The target is the nitrogen fixation protein NifX from a Nitrospinota bacterium, or possibly one domain of it: MRVAFATKDGVSVNDHFGWARDFLLYDVSADGTSKAGKITFDGGELDERGNDDKLSGKIDALAGCHIVYSEAIGGSAAARLTNRKILPMVARDERSITGILDMVKTALSGPTPPWLRKITQTSDPSRFDRFDEEDGD

The starting binder is an antibody Fv, with a heavy chain (HC) and a light chain (LC): VH: QVQLQQSGAELVRAGSSVKMSCKASGYTFTRHYMNWVKQRPGQGLEWIGYISPRRGYTSYNEKFKGKTTLTVDRSSSTAYMQLRSLTSEDAAVYFCARELNIPNIPIKNGFDSWGQGTTLTVSS VL: DIQMTQTTSSLSASLGDRVTISCRASQDVFLFLNWYQQKPDGTVKLLIYYADTLQSGVPSRFSGSGSGTDYSLTISNLEHEDIATYFCQQTIGSLITFGGGTKLEIK

Computed backbone of the complex, before any changes:
Amino acid sequence: MRVAFATKDGVSVNDHFGWARDFLLYDVSADGTSKAGKITFDGGELDERGNDDKLSGKIDALAGCHIVYSEAIGGSAAARLTNRKILPMVARDERSITGILDMVKTALSGPTPPWLRKITQTSDPSRFDRFDEEDGD
Amino acid sequence: QVQLQQSGAELVRAGSSVKMSCKASGYTFTRHYMNWVKQRPGQGLEWIGYISPRRGYTSYNEKFKGKTTLTVDRSSSTAYMQLRSLTSEDAAVYFCARELNIPNIPIKNGFDSWGQGTTLTVSS
Amino acid sequence: DIQMTQTTSSLSASLGDRVTISCRASQDVFLFLNWYQQKPDGTVKLLIYYADTLQSGVPSRFSGSGSGTDYSLTISNLEHEDIATYFCQQTIGSLITFGGGTKLEIK
Repeated sequence: MRVAFATKDGVSVNDHFGWARDFLLYDVSADGTSKAGKITFDGGELDERGNDDKLSGKIDALAGCHIVYSEAIGGSAAARLTNRKILPMVARDERSITGILDMVKTALSGPTPPWLRKITQTSDPSRFDRFDEEDGD
Repeated sequence: QVQLQQSGAELVRAGSSVKMSCKASGYTFTRHYMNWVKQRPGQGLEWIGYISPRRGYTSYNEKFKGKTTLTVDRSSSTAYMQLRSLTSEDAAVYFCARELNIPNIPIKNGFDSWGQGTTLTVSS
Repeated sequence: DIQMTQTTSSLSASLGDRVTISCRASQDVFLFLNWYQQKPDGTVKLLIYYADTLQSGVPSRFSGSGSGTDYSLTISNLEHEDIATYFCQQTIGSLITFGGGTKLEIK
């Protein structure tokens, strides 16, 4: 799967999706992670003022990603990403790109809750065939 | 058994501050975000913000920035919310609510356990 | 900001009925949609998360459905304990918002 990170410094998820200039892309599987590239946008992204052309272009450029991580994201941008089958994620406790990649790799390596499968894919049910009550804490 | 026990009802003068508590038990306090929700009489639910007990990170609904401070005490498994510069608009029931923890991907989840609520009354 | 609308503010039904409560988002929330029950004494309980996943300990007569901007909570075989106000909630993006609530009364 491919994961994009809104980042100011290349190591942390520390940028708002709408304002972010740089996105680092990684490919992740149960076997490992690899850098897939970088996407850069012109500074002064104007989505907060209703410039849909610039936001639409950013979302189009992220096509092919399964997940996009940012420090924050507005509801309109998040909805547009989900319409493209891109899950908009907000980094909270874990904010390092390598830490998040480890979490994603671990999730891909083992059984995951059925609701996670609904969020991250639409077609292959075989790995997640029942709900686990242990998630009730 | 997961429980969130909130502090008792408060009657406080306008212009002052109040700090209410939410004591957690029956689970690992640092593994779940703690959210806070406001409900004015006869009205719906309004999200205030969250705090990470593990890291101390907070995020607030913009409407509540400057009004609210969220903190935790890990040693007592207790979350706190302070409201300042109280007005009649702050009179409400305030809930703490534990966020469901889904391992391995940090996402915003439903609130799977709620405190009983703390009623705040503001006098003039 | 995403507004969550529950157009029915109250509704009345009989024991044993099947009731559907609707929730509409101002924008697509892609299954990041939860349902809560608030009893008359003020206690709040999670019923459904991720649009259709039943929370542990919640009776199977509760179910959730929907996608995009339109979501529903269905209660089959109504019981007296179902007297409550029901809220939807979206959790996509940075700001969490709730619907205005639907108060269910039983005749």

The site runs from a charged loop, R92 to R95, across a strand carrying L87, P88 and M89, to helices bearing A79, T82, M103, W115 and K118. At the start, the HC surrounds R92 and D93 and extends CDR-H3 toward M89 and W115, while the LC lies along A79, T82 and L87. Numbering is sequential along each chain, and binder residues carry HC or LC, so unlabelled residues are the target's. Every structure here, and every gain, loss or tie, is computed rather than measured.

Trial 1 makes the substitution HC Y33I in CDR-H1, and the design ranks higher. The tyrosine lies against R92 and D93 and hydrogen bonds to the D93 backbone. Isoleucine gives up that bond but touches both residues. The pose shifts, HC R54 gains a salt bridge with E94, and HC P106 reaches V104 and W115, although HC R55 lets go of D93. The smaller side chain may let the antibody settle more favorably, and it is carried forward.

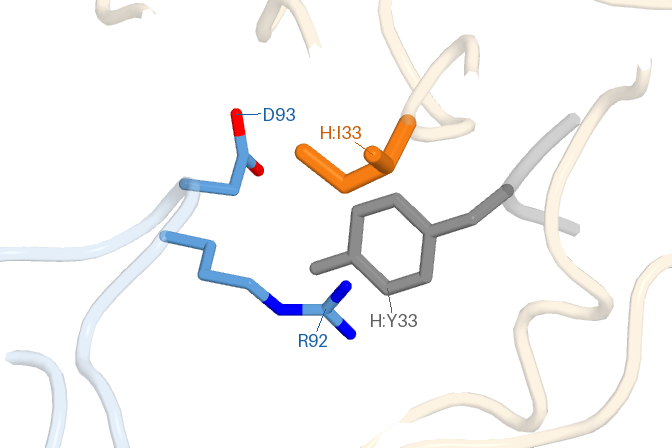
HC Y33I beside R92 and D93, with the old side chain in gray, the new one in orange and the target's residues in blue. Throughout, dashed lines are the polar contacts of just the one model drawn; a bond that most other predictions lack is treated as absent in the text.

Trial 2 combines HC Y57P, HC E99R and LC I92L, and ranks far lower, with no dependable model of the complex. In the best design so far, HC Y57 covers D93 and R95, HC E99 forms a salt bridge with R92, and LC I92 touches T82 and P88. Placing an arginine opposite R92 is a plausible culprit, though the proline could also distort CDR-H2.

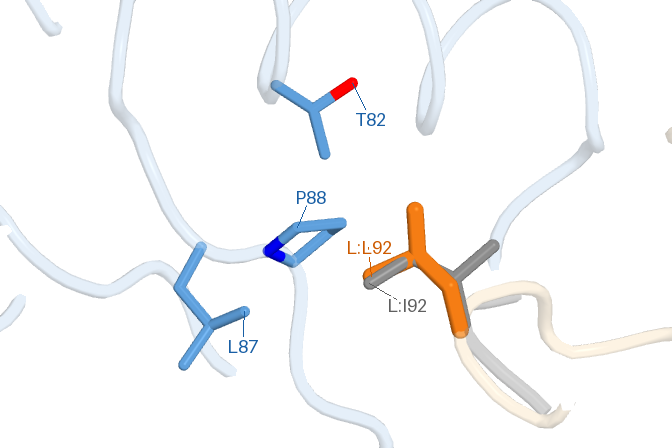
LC I92L near T82, L87 and P88, with the variant laid onto the earlier design's pose.

With HC R54F alone, trial 3 ranks lower. The CDR-H2 arginine pairs with E94, whereas phenylalanine only grazes D93. HC R55 recovers a hydrogen bond to the D93 backbone, and HC P106 loses V104. This acidic stretch seems better served by a positive charge than by a nonpolar ring.

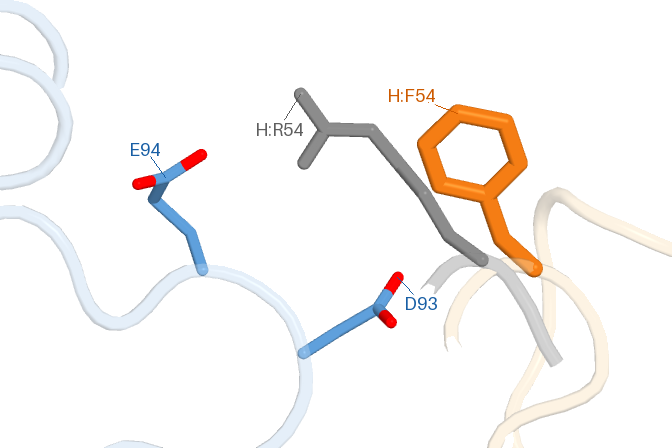
HC R54F next to D93 and E94.

HC Y50R, LC F30H and LC S94Y go in together for trial 4, which ranks far lower and leaves the binding pose uncertain. HC Y50 had been resting against R92 and hydrogen bonding to R95, so an arginine there would face like charges. LC F30 had been touching T82, L87, K118 and I119, a patch that may suit polar histidine less well. LC S94 had been bonded to the I73 backbone, where tyrosine could be too bulky. Any of these might contribute.

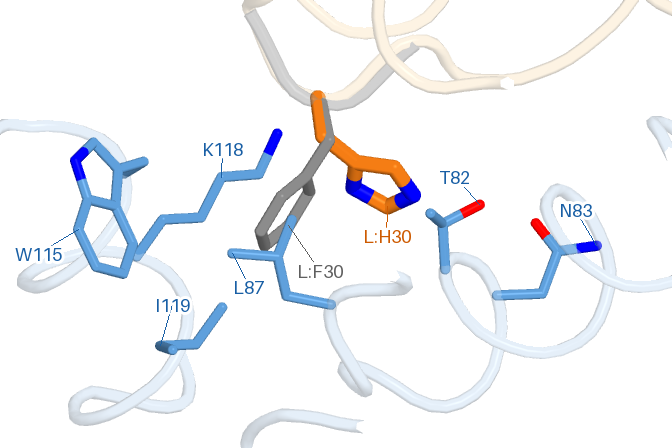
LC F30H, laid onto the earlier design's pose, among T82, N83, L87, W115, K118 and I119.

Trial 5 tries LC Y50W in CDR-L2 and ranks about the same. Tryptophan keeps the tyrosine's contact with W115 and adds P113, but HC P106 loses touch with V104 and W115. The larger ring fits without a net benefit, so the tyrosine stays.

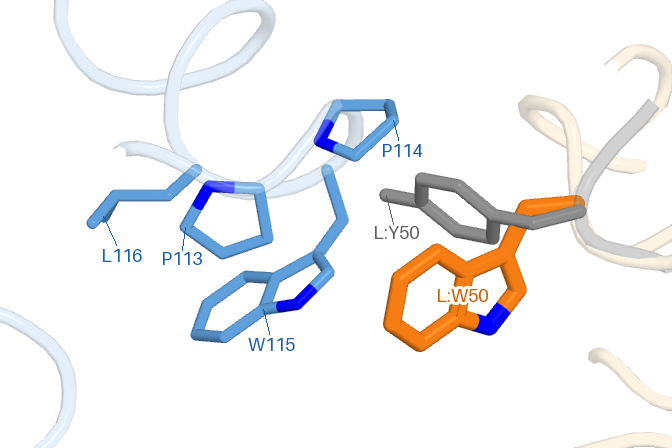
LC Y50W alongside P113, P114, W115 and L116.

In trial 6, HC Y50W, HC R54Y and HC Y57E produce a design that ranks far lower and cannot be placed reliably on the target. Together they remove the side chains that hydrogen bond to R95, pair with E94 and cover D93. They also put a glutamate near D93. The charged loop probably loses too much of its complement, though no single substitution can be blamed.

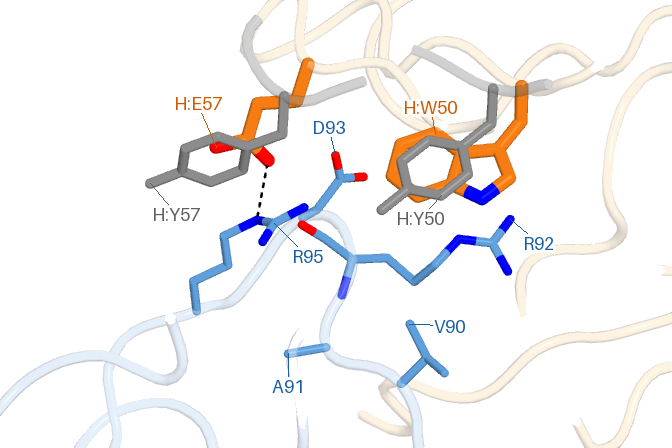
HC Y57E and HC Y50W around V90, A91, R92, D93 and R95.

Trial 7 shortens a CDR-H1 side chain with HC I33A. It ranks far lower, and the prediction no longer settles on a pose. Isoleucine had been touching R92 and D93, and alanine's methyl group presumably leaves a gap. Read with trial 1, this suggests a preferred size: more compact than tyrosine, but big enough to meet the loop.

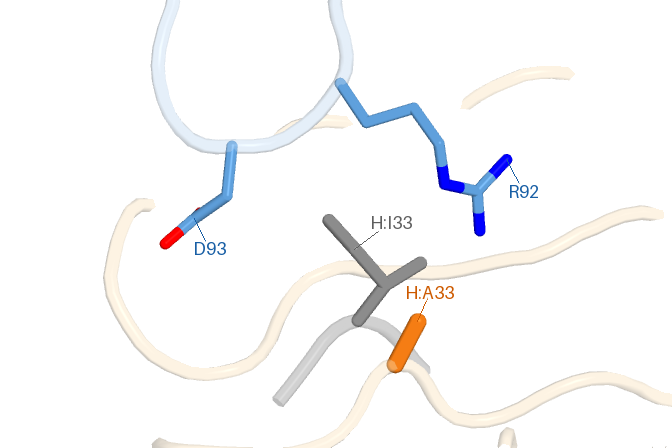
HC I33A facing R92 and D93.

Pairing HC P103L with LC L31F, trial 8 ranks higher. In CDR-H3, the proline has no consistent contact, and the leucine just brushes D93 and M103. In CDR-L1, a leucine that skims P114 becomes a phenylalanine lying against L87, K118 and I119. LC D52 also gains a salt bridge with K118, while LC F30 gives up I119. The ring suits these nonpolar side chains and the lysine's hydrocarbon stem, which makes it the likelier contributor, but it is not tested alone. Both substitutions are kept.

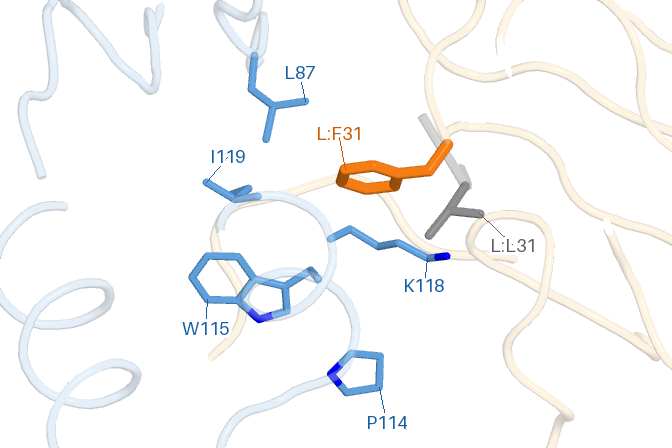
LC L31F with L87, P114, W115, K118 and I119.

HC R55A leaves the ranking essentially unchanged in trial 9. This arginine touches D93 and forms a salt bridge with E94, while alanine makes only glancing contact with D93. LC F31 also slips off L87. The bridge appears dispensable, perhaps because neighboring HC R54 still supplies a positive charge. The design retains the arginine.

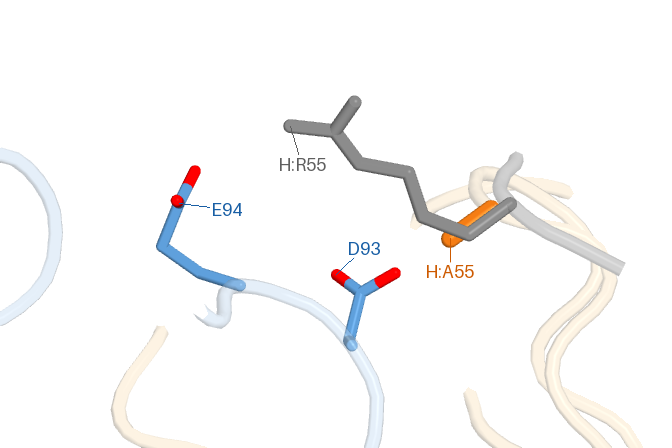
HC R55A near D93 and E94.

Trial 10 reworks CDR-H3 with HC I102Y, HC P106S and HC I107P, and ranks higher. HC I102 only skims R92 and M103, and the tyrosine finds no steady partner. HC P106 touches W115 and Y69, with a backbone hydrogen bond to the latter, whereas serine merely brushes M89 and W115. HC P107 keeps the isoleucine's contacts with M89 and W115 and adds L87. Elsewhere, HC I105 comes to rest against M103, LC Y50 meets K118 and LC Q27 bonds to the G75 backbone, while LC F31 loses L87. Moving the proline may shape the loop better for this hydrophobic patch, but the credit belongs to the set, which becomes the best design so far.

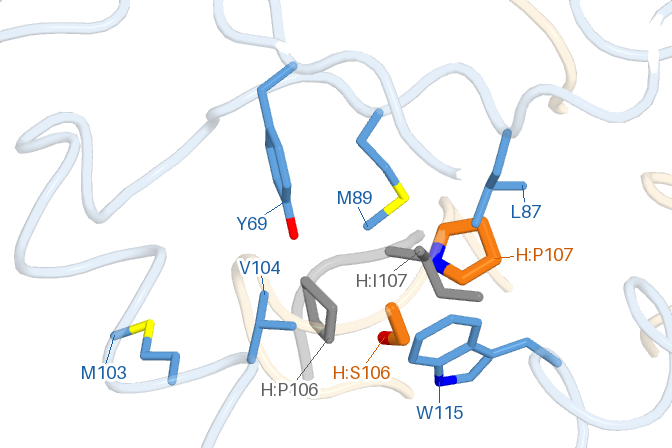
HC I107P and HC P106S against Y69, L87, M89, M103, V104 and W115.

Trial 11, HC I105P, ranks level with that design. Isoleucine touches M103 and makes a backbone hydrogen bond to W115. Proline lacks the bond but meets Y69, M103 and V104. The exchange looks even, and it is not adopted.

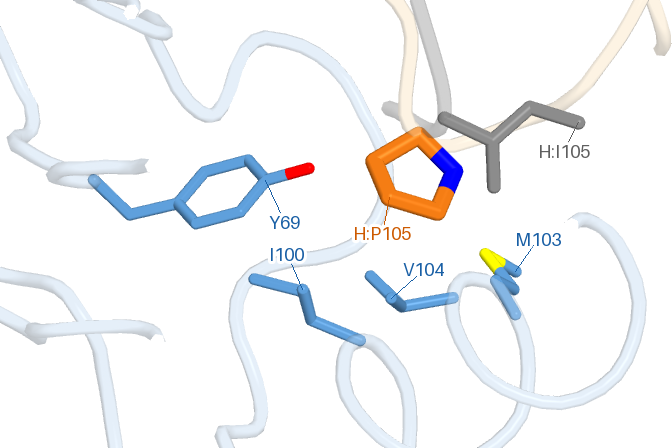
HC I105P beside Y69, I100, M103 and V104.

HC S52G and LC F31L make trial 12 rank lower. Glycine loses the serine's hydrogen bond to D93, and leucine fails to hold the ring's contacts with K118 and I119. The pose shifts, bringing new hydrogen bonds to D93 and R95, but HC R54 loses its salt bridge with D93 and HC P107 leaves M89. This agrees with trial 8 on the value of LC F31, although the glycine may share the cost.

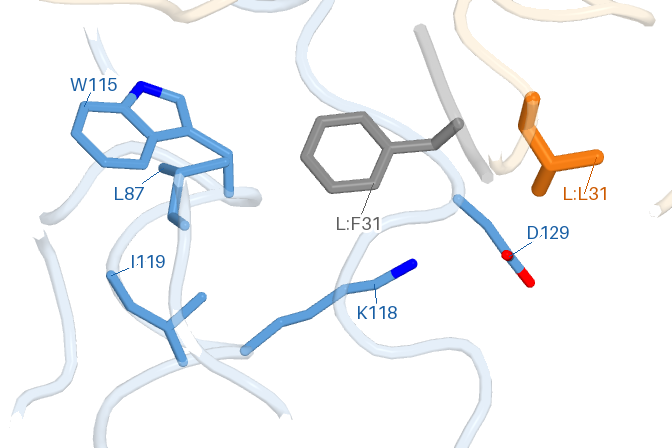
LC F31L with L87, W115, K118, I119 and D129.

Trial 13 brings HC K108P, LC F32L and LC T53E, and the ranking hardly moves. Proline touches R92, as the lysine does. Leucine gives up most of the phenylalanine's contact with L87 and P88. Glutamate, replacing a threonine that only grazes K118, reaches P114 and forms salt bridges with R117 and K118. Better charge pairing may be offsetting poorer packing, or exposed bridges may simply add little. None of these is kept.

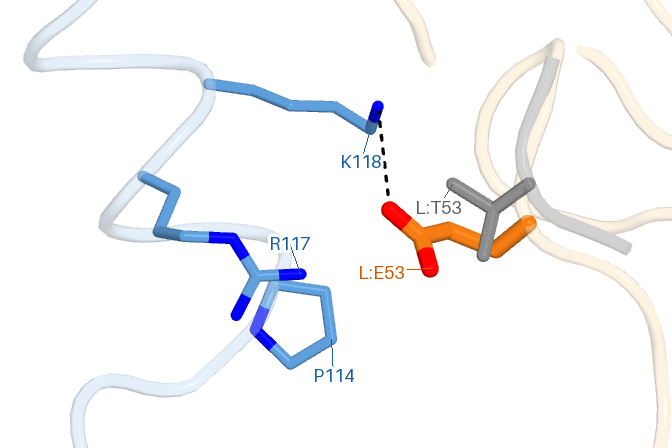
LC T53E near P114, R117 and K118.

When trial 14 combines HC I105P with HC K108P, the result is another tie. HC P105 lies against M103, V104 and W115 without the isoleucine's backbone bond, and HC P108 still touches R92. LC Y50 trades K118 for P114. CDR-H3 seems to tolerate both prolines without profiting, and the best design so far stands.

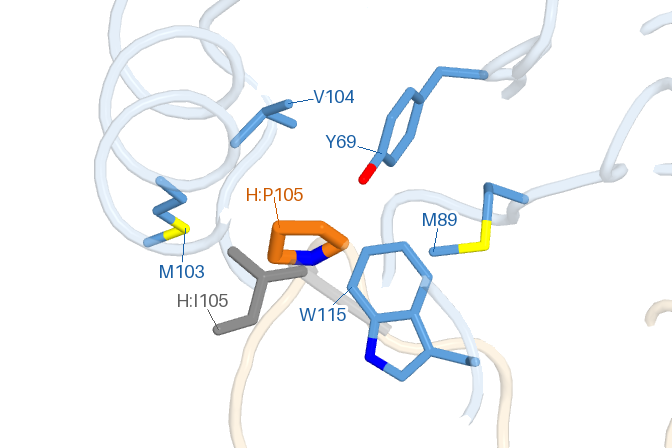
HC I105P among Y69, M89, M103, V104 and W115.

Trial 15 tests HC S52A with LC S94N and ranks about the same. Alanine drops the hydrogen bond to D93, so that bond alone is unlikely to explain trial 12, unless the asparagine compensates here. In CDR-L3, asparagine preserves the serine's hydrogen bonding to the I73 backbone and also touches A72. Both serines remain.

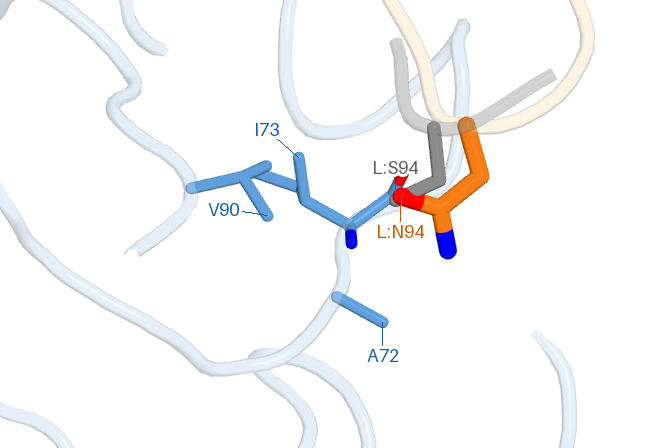
LC S94N next to A72, I73 and V90.

With HC R55T, LC F30L and LC F31R, trial 16 ranks far lower. Threonine loses the E94 salt bridge but bonds to the D93 backbone, and leucine keeps the phenylalanine's contacts with A79, T82 and N83. LC R31 abandons K118 and I119 and only brushes D129. The pose shifts, pulling HC I105 off M103 and HC K108 off R92. Since HC R55A was tolerated, suspicion falls mainly on swapping a well-seated ring for a positive charge near K118, though that substitution is not isolated.

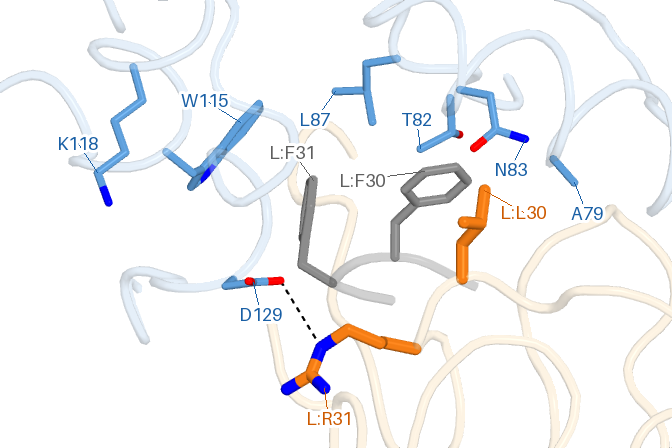
LC F30L and LC F31R with A79, T82, N83, L87, W115, K118 and D129.

The best design overall comes from trial 10. It carries HC Y33I, HC I102Y, HC P103L, HC P106S, HC I107P and LC L31F, ranks far higher than the start, and has a confidently predicted interface.

Its sequence is: VH: QVQLQQSGAELVRAGSSVKMSCKASGYTFTRHIMNWVKQRPGQGLEWIGYISPRRGYTSYNEKFKGKTTLTVDRSSSTAYMQLRSLTSEDAAVYFCARELNYLNISPKNGFDSWGQGTTLTVSS VL: DIQMTQTTSSLSASLGDRVTISCRASQDVFFFLNWYQQKPDGTVKLLIYYADTLQSGVPSRFSGSGSGTDYSLTISNLEHEDIATYFCQQTIGSLITFGGGTKLEIK

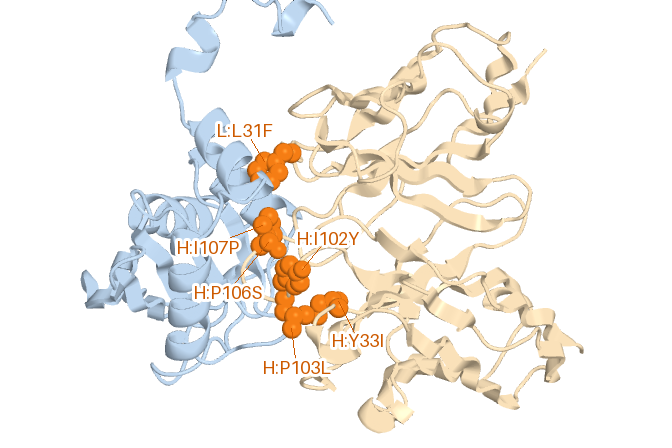
The whole final complex, with the target in pale blue, the binder in pale orange and side chains that differ from the start as orange spheres.

For this target, the predictions favor a binder that matches the charged loop while covering the nonpolar surface beside it. At the loop, the clearest preferences are a medium-sized hydrophobic side chain at HC 33 against R92 and an arginine at HC 54 facing D93 and E94. HC E99 pairs with R92, and HC Y50 and HC Y57 flank the loop. These look worth keeping, although they were only changed in groups.

Across L87, M89, M103 and W115, the models favor nonpolar CDR-H3 residues, with proline at HC 107 and isoleucine or proline at HC 105. On the LC, they favor phenylalanine at LC 31 against K118 and I119, and accept either tyrosine or tryptophan at LC 50 beside W115 and a small polar residue at LC 94 bonding to the I73 backbone.

The predictions argue against shrinking HC 33 to alanine or making HC 54 aromatic and, more tentatively, against placing positive charges opposite R92, R95 or K118. A salt bridge alone does not guarantee stronger predicted binding: the one from HC R55 can go at little cost, and the design that adds them through LC E53 ranks no higher.